Changing an antibody Fv against a LysR-type protein

The target is an HTH LysR-type domain-containing protein from Pseudomonadota: MDKVAALRAFVAVAEAGGFSSAARRLEMAASSVVRSVDSLEESLGTVLFNRTTRQVTLSEAGATYYSRTKKLLEDLADADDLDRAQAT

The starting Fv, numbered sequentially along each chain: VH: EVQLVESGGGLVQPGGSLRLSCAASGFSFRGHDMNWVRQAPGKGLEWVSYIDSVLLVIYYADSVKGRFTISRDNAKNSLYLQMNSLRAEDTAVYYCARESTVIPDSKLYLIMDYWGQGTLVTVSS VL: DIVMTQSPLSLPVTPGEPASISCRSSQSLLNEFGQTALDWYLQKPGQSPQLLIYLVSNRYSGVPDRFSGSGSGTDFTLKISRVEAEDVGVYYCMQSLELKTFGQGTRLEIK

Modelled complex:
Amino acid sequence: MDKVAALRAFVAVAEAGGFSSAARRLEMAASSVVRSVDSLEESLGTVLFNRTTRQVTLSEAGATYYSRTKKLLEDLADADDLDRAQAT
Amino acid sequence: EVQLVESGGGLVQPGGSLRLSCAASGFSFRGHDMNWVRQAPGKGLEWVSYIDSVLLVIYYADSVKGRFTISRDNAKNSLYLQMNSLRAEDTAVYYCARESTVIPDSKLYLIMDYWGQGTLVTVSS
Amino acid sequence: DIVMTQSPLSLPVTPGEPASISCRSSQSLLNEFGQTALDWYLQKPGQSPQLLIYLVSNRYSGVPDRFSGSGSGTDFTLKISRVEAEDVGVYYCMQSLELKTFGQGTRLEIK
């Protein structure tokens, strides 16, 4: 599992309010977004989204994980900012 | 306290260019998606562009695609809008607005909760 | 390509009386989470827009309870139970399901 891609997929689904919307925003196939989130849930041993036939909600664990992973992705983006890291 | 301050507006001829800036303070700028929204004099609000904080996704309104470029510099807590090939219909007050998360009923949603004061761009001969 | 249509575009109101503003979307604003992505903004004279209502009916922090939102499908309403002088300005609905689109605005004025 590409953990960073899976985290991005999870965050995008939570923010876009849907898997299809997240896929469009990420320019990914919808099946790839679903598999990435499914792999995360399997890896964590818990669901991040409660899914019914017609509705998806963020589980309690999902809400906590969103806050933590949003912060991790912020820190990753900050670490990738080489202009700020270069002090010459 | 959250502040967003736009600058860089002014008078420019059709076909010219301007670069707008939005300086952010009082919050973790790098954690927020950002928008540009404009308002022509005496007219309504028009969304212009969006930039994601972490997913590196950018969107433009059709009316500005290919002419405007949104960017951000998280180290400087700044959002930018490069406007090229300006037209009279681009005359407007330009606002920057941050997005923030709310979670009503365990469902995440993003709102534009803080807006700057705006900077006026006038495109005229 | 979501079009947002407001009515009326101009709304003169006597202070202390109710006001009602309609917003219609060209398609459903329902997302996969079962949320309807419809927000309301107020722009007071000389000011930047401010958020009033999100997700049809949720008042943003600090918004007086005389403001309420309702609606479903493609038809939405913002109501002010008793208009005060400070409520003058232009009211916008906005969809956020696909990018962002504002309605034309409704100018509320005191008679």

Every structure and binding outcome here is a computed prediction, and none has been measured.

Trial 1. The changes are VH Ser53Gln + Leu55Met + Tyr59Asp, all in CDR-H2. VH Ser53 grazes target Lys70, VH Leu55 has no steady partner, and VH Tyr59 rests on target Arg25. The variant shows poorer predicted binding, and the starting sequence remains the working design. No reliable pose emerges, so the contacts cannot explain the loss.

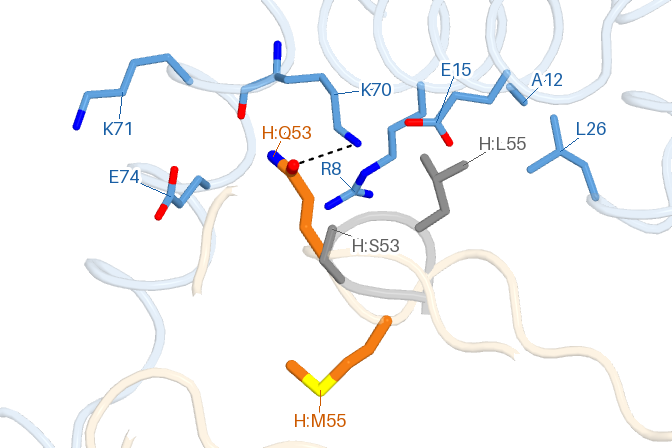
VH Ser53Gln and Leu55Met, with old side chains in gray, new ones in orange, and target residues including Arg8, Leu26 and Lys70 in blue. Throughout, dashed lines are the polar contacts of just the one model drawn; the text goes by what most predictions agree on, which may be fewer bonds.

Trial 2. VH Leu110Val + VL Asn31Arg alters a CDR-H3 residue lying on target Glu15 and a CDR-L1 residue lying on target Gly17. What the pair produces is much tighter predicted binding, and it becomes the working design. VH Val110 still meets Glu15, while VL Arg31 hydrogen-bonds to the backbone of target Glu15 and Ala16. These residues end a helix, where exposed carbonyls suit a positive hydrogen-bond donor. VH Arg30 also gains a salt bridge to target Glu74. This trial alone cannot divide the credit.

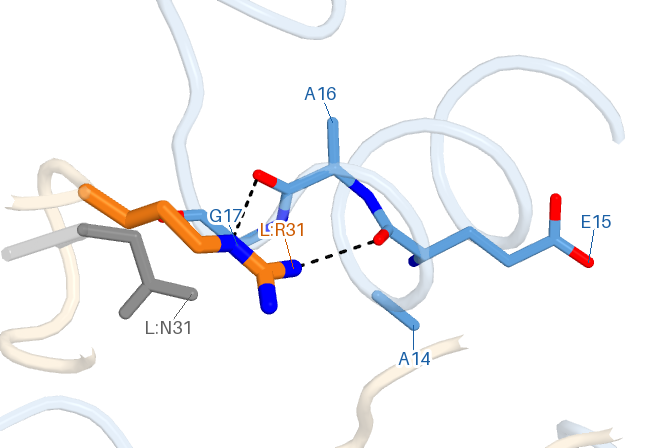
VL Asn31Arg with target Ala14, Glu15, Ala16 and Gly17.

Trial 3. In VH Leu56Gly + Ile103Gln + Lys107Arg, the CDR-H2 leucine skims target Arg8. In CDR-H3, the isoleucine has no steady contact and the lysine lies against target Thr57. The variant behaves as an improved binder in the prediction, and all three changes are kept. VH Gly56 has no steady partner, VH Gln103 brushes target Leu58 and Ala63, and VH Arg107 covers both Val56 and Thr57. Broader contact with this target loop may help, though no change is tested alone.

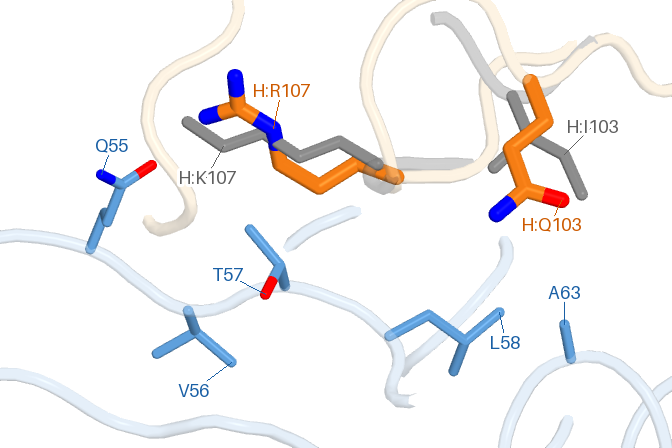
VH Lys107Arg and Ile103Gln with target Val56, Thr57, Leu58 and Ala63.

Trial 4. VH Gln103Phe replaces the glutamine that lightly touches target Leu58 and Ala63. The Gln103Phe variant shows far poorer predicted binding and is set aside. The ring only grazes Leu58, and nearby VH Ser106 loses both its packing on target Thr57 and its backbone hydrogen bond to Leu58. The added bulk probably shifts CDR-H3 out of register with the target loop.

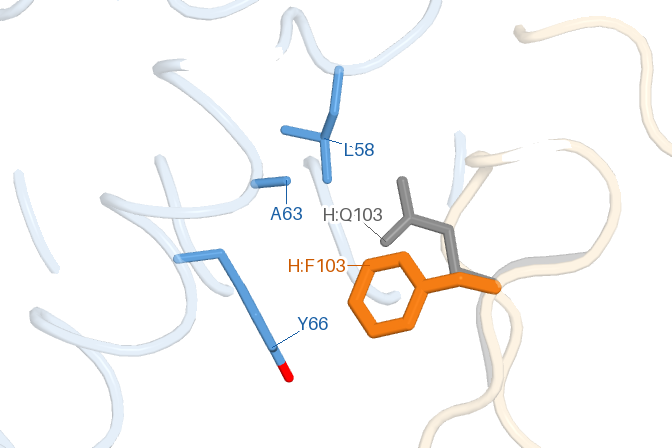
VH Gln103Phe with target Leu58, Ala63 and Tyr66.

Trial 5. VH Gly31Glu + Ser53Tyr changes a CDR-H1 glycine that skims target Lys70 and Glu74, and the serine beside Lys70. The result is much weaker predicted binding, so the working design stands. The complex has no dependable pose. Both replacements are larger and may crowd the target helix, but there are no contacts to confirm this.

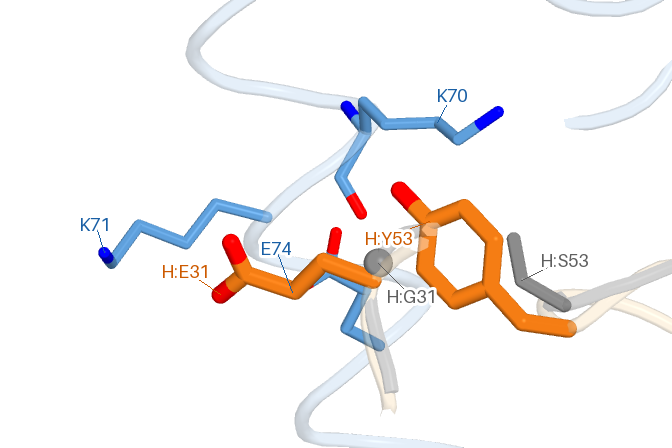
VH Ser53Tyr and Gly31Glu, laid onto the earlier design's pose, with target Lys70, Lys71 and Glu74.

Trial 6. The changes are VH Leu108Tyr + VL Arg31Phe + Phe33Leu. VH Leu108, in CDR-H3, sits against target Ala14, Leu58 and Tyr66, and VL Arg31 bonds to the helix end. VL Phe33, in CDR-L1, nestles among target Val13, Gly17, Gly18, Phe19, Phe49 and Val56. The variant is modelled as a severely compromised binder and is dropped. The Fv docks differently, with VH Tyr108 on target Ala30, Ser31 and Val34, VL Leu33 on target Thr52 and Thr53, and VL Phe31 lacking a steady partner. Altering three anchors together probably leaves too little to hold the original pose.

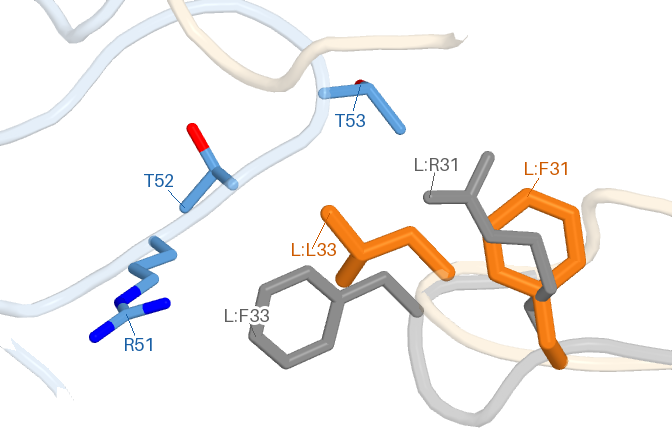
VL Phe33Leu and Arg31Phe, with the earlier binder laid onto the variant's pose, beside target Arg51, Thr52 and Thr53.

Trial 7. In VH Val57Gln + VL Arg31Gln + Glu98Tyr, the CDR-H2 valine brushes target Arg25, the arginine bonds to the backbone of target Glu15 and Ala16, and the CDR-L3 glutamate pairs with target Arg24. The variant shows far poorer predicted binding and is not kept. Its pose is uncertain. Removing two charges that have partners on the target is a plausible cause.

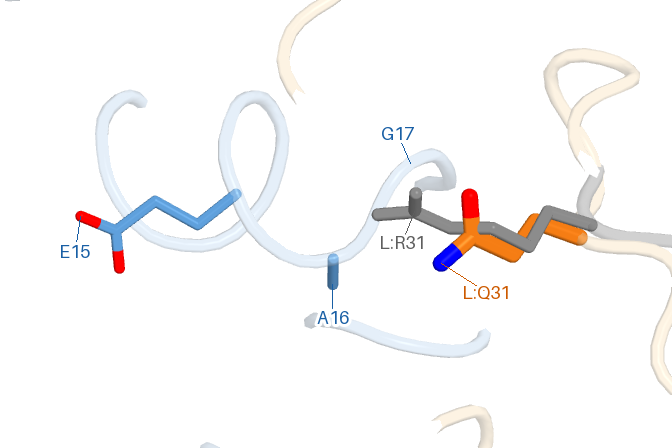
VL Arg31Gln with target Glu15, Ala16 and Gly17.

Trial 8. VH Val110Leu restores the starting residue where valine now only grazes target Glu15. What Val110Leu produces is tighter predicted binding, and the variant becomes the working design. Leucine, one carbon longer, packs against Glu15, and that extra reach is the likely benefit, even though VH Tyr59 slips off target Arg25. This suggests that the gain in trial 2 comes from VL Arg31.

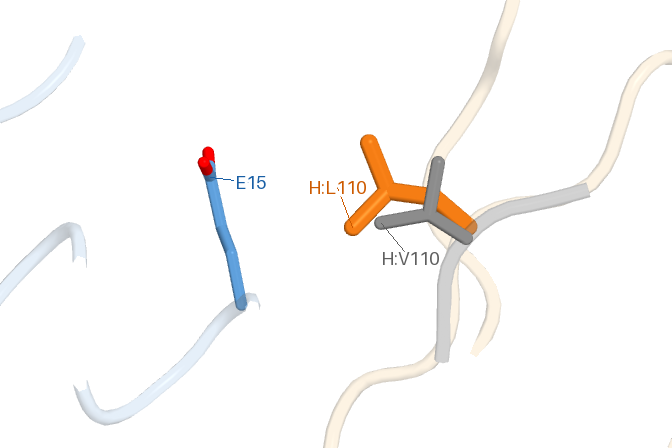
VH Val110Leu with target Glu15.

Trial 9. VH Arg30Lys + Ser53Gln changes a CDR-H1 arginine that forms salt bridges with target Glu74, Asp75 and Asp78, and a serine that now hydrogen-bonds to target Lys70. The variant behaves as a compromised binder in the model, and neither change is kept. VH Lys30 retains only the Asp78 bridge and lies near the like charge of target Lys71. VH Gln53 gives up the Lys70 bond and skims target Ala77 and Asp78. Arginine's broad guanidinium group probably spans the acidic cluster better than a single amine, although either change could account for the loss.

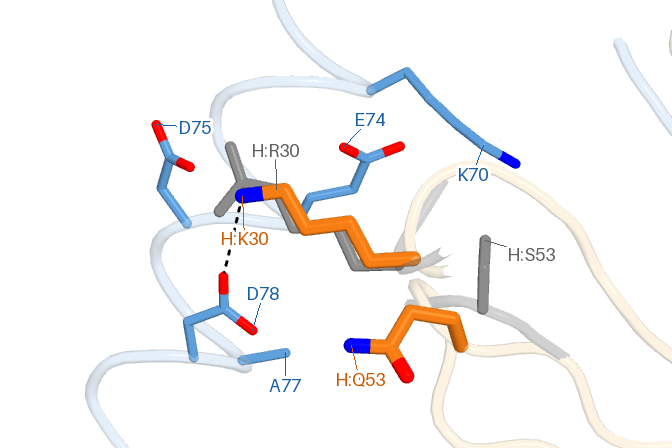
VH Arg30Lys and Ser53Gln with target Lys70, Glu74, Asp75 and Asp78.

Trial 10. In VH Ser106Asp + VL Phe33Asp, the serine lies on target Thr57 and bonds to the Leu58 backbone, while the phenylalanine occupies the pocket lined by target Val13, Phe19, Phe49 and Val56. The variant shows poorer predicted binding and is set aside. VH Asp106 makes no steady contact, and VH Arg107 lets go of target Gln55 and Val56. VL Asp33 holds only target Gly17, by packing and a backbone hydrogen bond. A short, charged side chain seems ill suited to the nonpolar pocket.

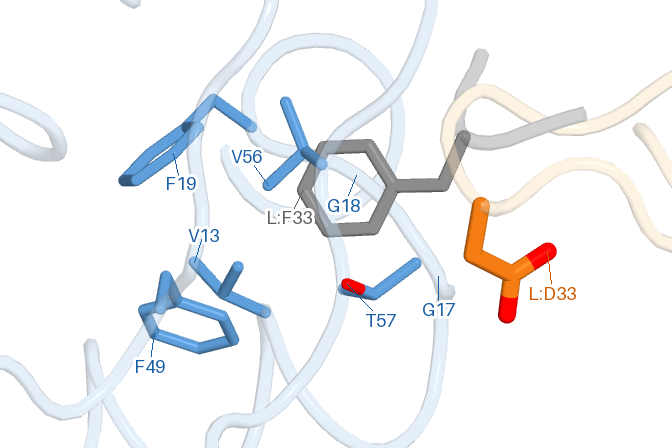
VL Phe33Asp with target Val13, Gly17, Phe19, Phe49 and Val56.

Trial 11. VH Arg30Gly + VL Arg31Leu replaces the arginines that engage the target's acidic cluster and the helix end at Glu15 and Ala16. The pair gives much weaker predicted binding, and the working design stays. No trustworthy pose is found. Neither new residue offers a charge or a side-chain hydrogen bond, so both polar anchors are presumably lost.

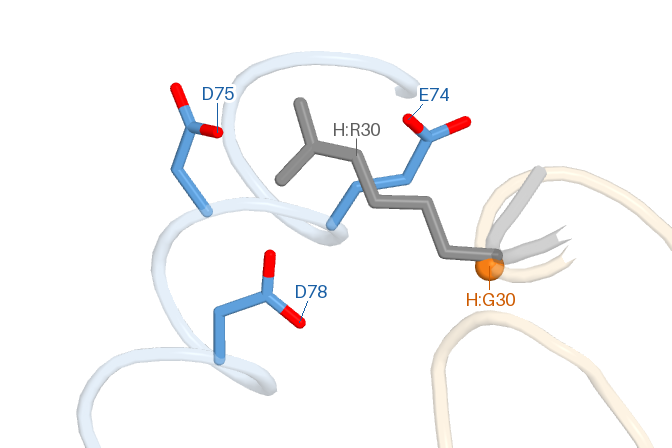
VH Arg30Gly, laid onto the earlier design's pose, with target Glu74, Asp75 and Asp78.

Trial 12. The changes are VH Gly31Ala + Gln103Arg + VL Phe33Asn. The glycine skims target Lys70 and Glu74, the glutamine brushes target Leu58 and Ala63, and the phenylalanine fills its pocket. The variant is predicted to be a badly compromised binder and is dropped. VH Ala31 grazes only Glu74, VH Arg103 only Ala63, and VL Asn33 keeps just target Gly17. As in trial 4, a larger residue at VH 103 accompanies the loss of the VH Ser106 contacts. Both the vacated pocket and the loosened CDR-H3 may contribute.

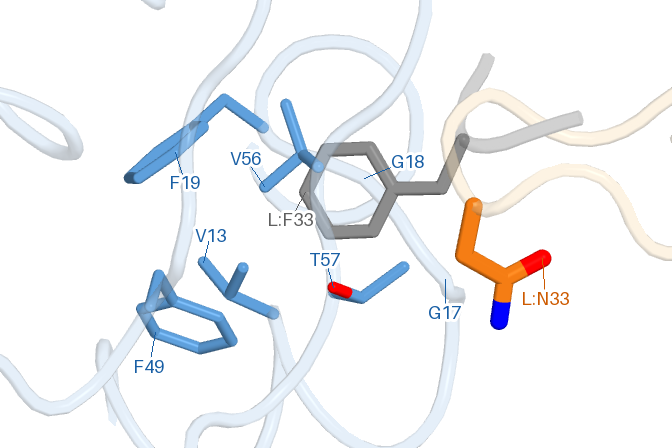
VL Phe33Asn with target Val13, Gly17, Phe49 and Val56.

Trial 13. VH Leu55Glu changes a residue that, in the working design, lies against target Arg8, Ala12 and Leu26 and bonds to Arg8 through its backbone. The Leu55Glu variant shows poorer predicted binding and is not kept. Glutamate finds no steady partner, and VH Arg30 loses target Glu74. Despite the nearby Arg8, this site appears to favor nonpolar packing over a negative charge.

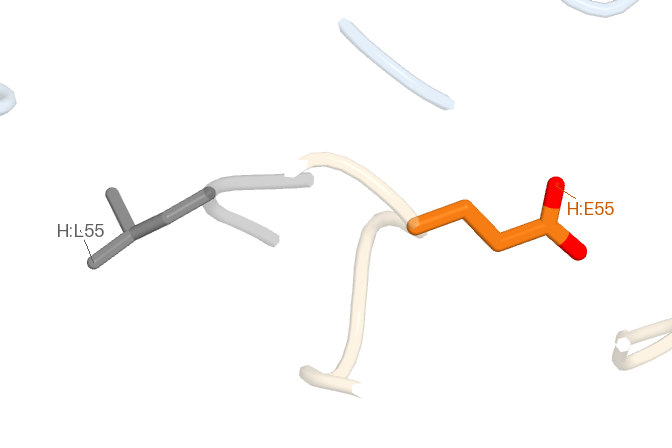
VH Leu55Glu, with the earlier binder laid onto the variant's pose and no target residue near enough to draw.

Trial 14. VH Arg30Met + Val54Tyr + VL Phe33Ser alters the arginine at the acidic cluster, a CDR-H2 valine on target Lys70, Leu73 and Glu74, and the pocket phenylalanine. Together they produce much weaker predicted binding, leaving the working design in place. VH Tyr54 adds packing on target Val11 and a hydrogen bond to Glu15. However, VH Met30 merely rests on target Asp78, VL Ser33 holds only target Gly17, and VH Leu55 loses contact with target Ala12 and its bond to Arg8. The lost salt bridges and ring packing probably outweigh anything tyrosine adds.

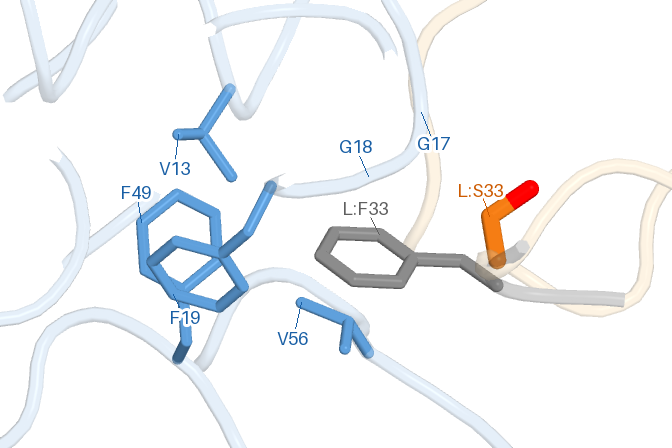
VL Phe33Ser with target Val13, Gly17, Phe19 and Phe49.

Trial 15. In VH Leu55Thr + VL Phe33Ser, the leucine touches target Arg8, Ala12 and Leu26, and the phenylalanine sits in the pocket beside target Phe49. The variant behaves as a greatly compromised binder in the prediction and is set aside. VH Thr55 reaches only Leu26, VL Ser33 only target Gly17, and VH Ser106 releases target Thr57 and Leu58. Small polar side chains seem unable to cover these two nonpolar surfaces.

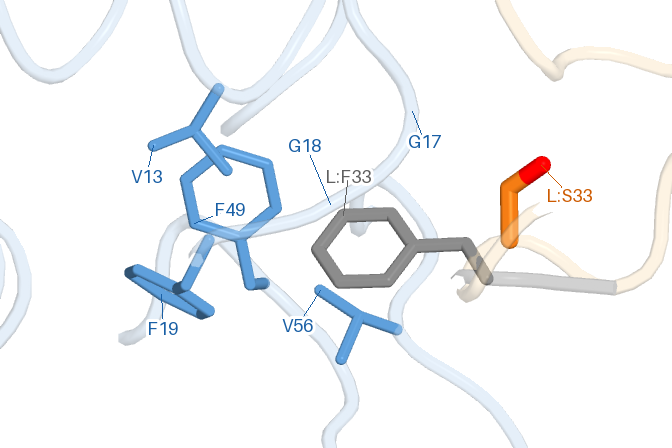
VL Phe33Ser with target Gly17, Gly18, Phe49 and Val56.

Trial 16. VH Gln103Ile + Ser106Gly + VL Arg31Asn restores two starting residues and trims the serine. The glutamine brushes target Leu58 and Ala63, the serine holds target Thr57 and Leu58, and the arginine bonds to the helix end. The variant shows far poorer predicted binding and is not kept. VH Ile103 has no steady contact, VH Gly106 only skims the target loop, and VL Asn31 returns to target Gly17 without the bonds to Glu15 and Ala16. This fits an important role for VL Arg31, though a more flexible CDR-H3 may share the blame.

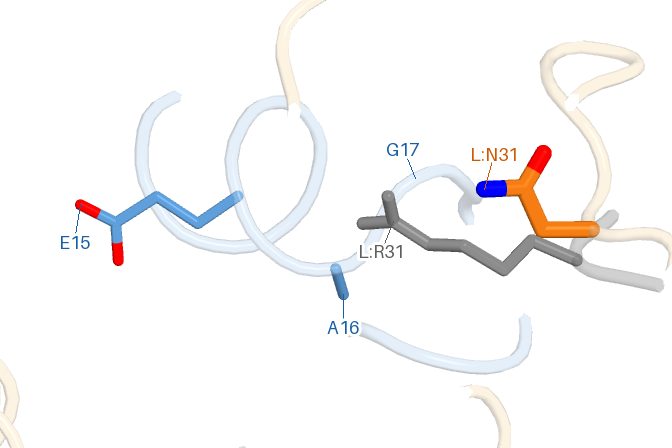
VL Arg31Asn with target Glu15, Ala16 and Gly17.

Trial 17. The changes are VH Thr101Trp + Arg107Tyr + VL Phe33Thr. The CDR-H3 threonine lies on target Tyr66, the arginine bonds to target Gln55 and covers Val56 and Thr57, and the phenylalanine fills the adjoining pocket. What they produce is much weaker predicted binding, and the working design stands. With no credible pose, the loss cannot be traced to particular contacts.

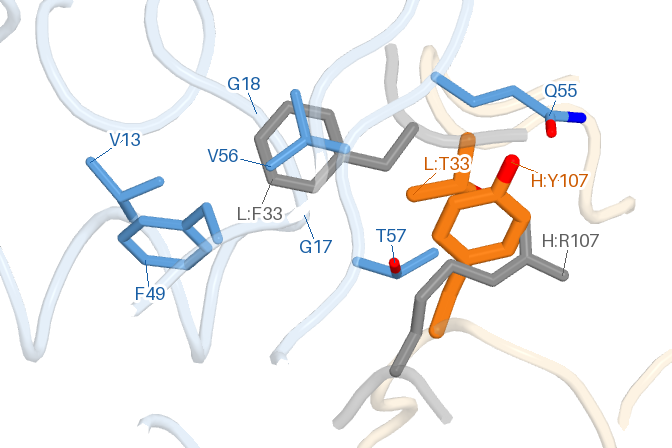
VL Phe33Thr and VH Arg107Tyr with target Phe49, Gln55, Val56 and Thr57.

Trial 18. VH Asp52Val + VL Phe33Val replaces a CDR-H2 aspartate near the like charge of target Glu15, along with the pocket phenylalanine. The variant is modelled as a severely compromised binder and is dropped. No pose is well defined. Any relief from charge repulsion may be outweighed by valine's being too small for the pocket, but the two effects cannot be separated.

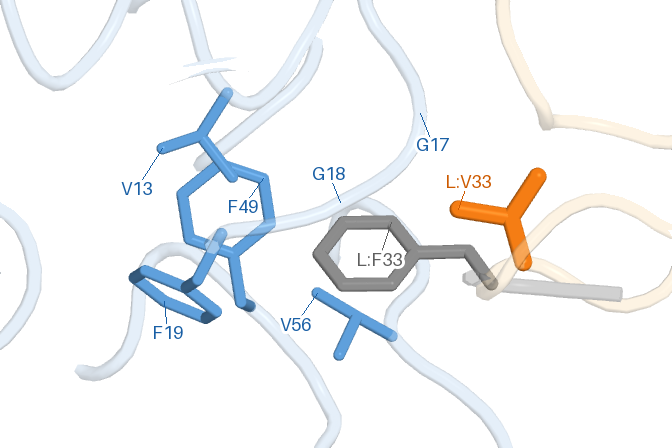
VL Phe33Val with target Val13, Phe19, Phe49 and Val56.

The best design overall comes from trial 8 and carries VH Leu56Gly + Ile103Gln + Lys107Arg + VL Asn31Arg. It has a confidently modelled interface and is predicted to bind far better than the starting Fv.

Its sequence is: VH: EVQLVESGGGLVQPGGSLRLSCAASGFSFRGHDMNWVRQAPGKGLEWVSYIDSVLGVIYYADSVKGRFTISRDNAKNSLYLQMNSLRAEDTAVYYCARESTVQPDSRLYLIMDYWGQGTLVTVSS VL: DIVMTQSPLSLPVTPGEPASISCRSSQSLLREFGQTALDWYLQKPGQSPQLLIYLVSNRYSGVPDRFSGSGSGTDFTLKISRVEAEDVGVYYCMQSLELKTFGQGTRLEIK

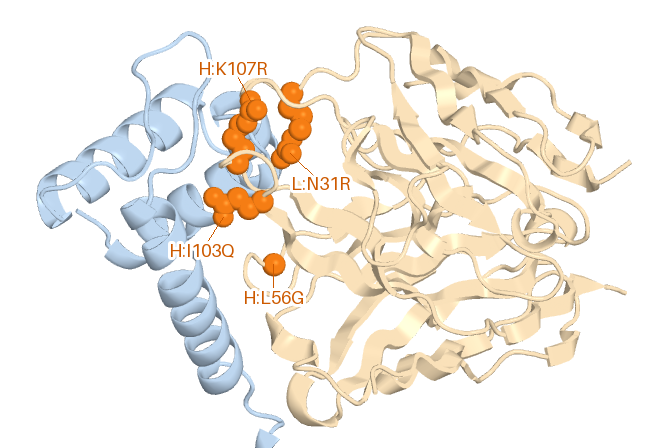
The final complex, with the target in pale blue, the binder in pale orange, and side chains that differ from the start as orange spheres.

Against this target, the predictions favor two arginine anchors and a filled nonpolar pocket. VL Arg31 bonds to the helix end at target Glu15 and Ala16, and VH Arg30 spans target Glu74, Asp75 and Asp78. VL Phe33 supplies a large ring for the pocket formed by target Val13, Phe19, Phe49 and Val56, while neighboring VL Glu32 bonds to the target backbone at Gly17, Phe19 and Ser20. Every variant that replaces one of the three anchors is predicted to bind less well, although each also carries other changes.

Around them, the predictions favor leucine at VH 55 for target Ala12 and Leu26, at VH 108 for target Leu58 and Tyr66, and at VH 110 for target Glu15. They retain small residues at VH 31 and VH 53 beside target Lys70, and VH Ser106 and Arg107 along the target loop from Gln55 to Leu58. Single changes argue most directly against a bulky ring at VH 103, a negative charge at VH 55, and a shorter side chain at VH 110.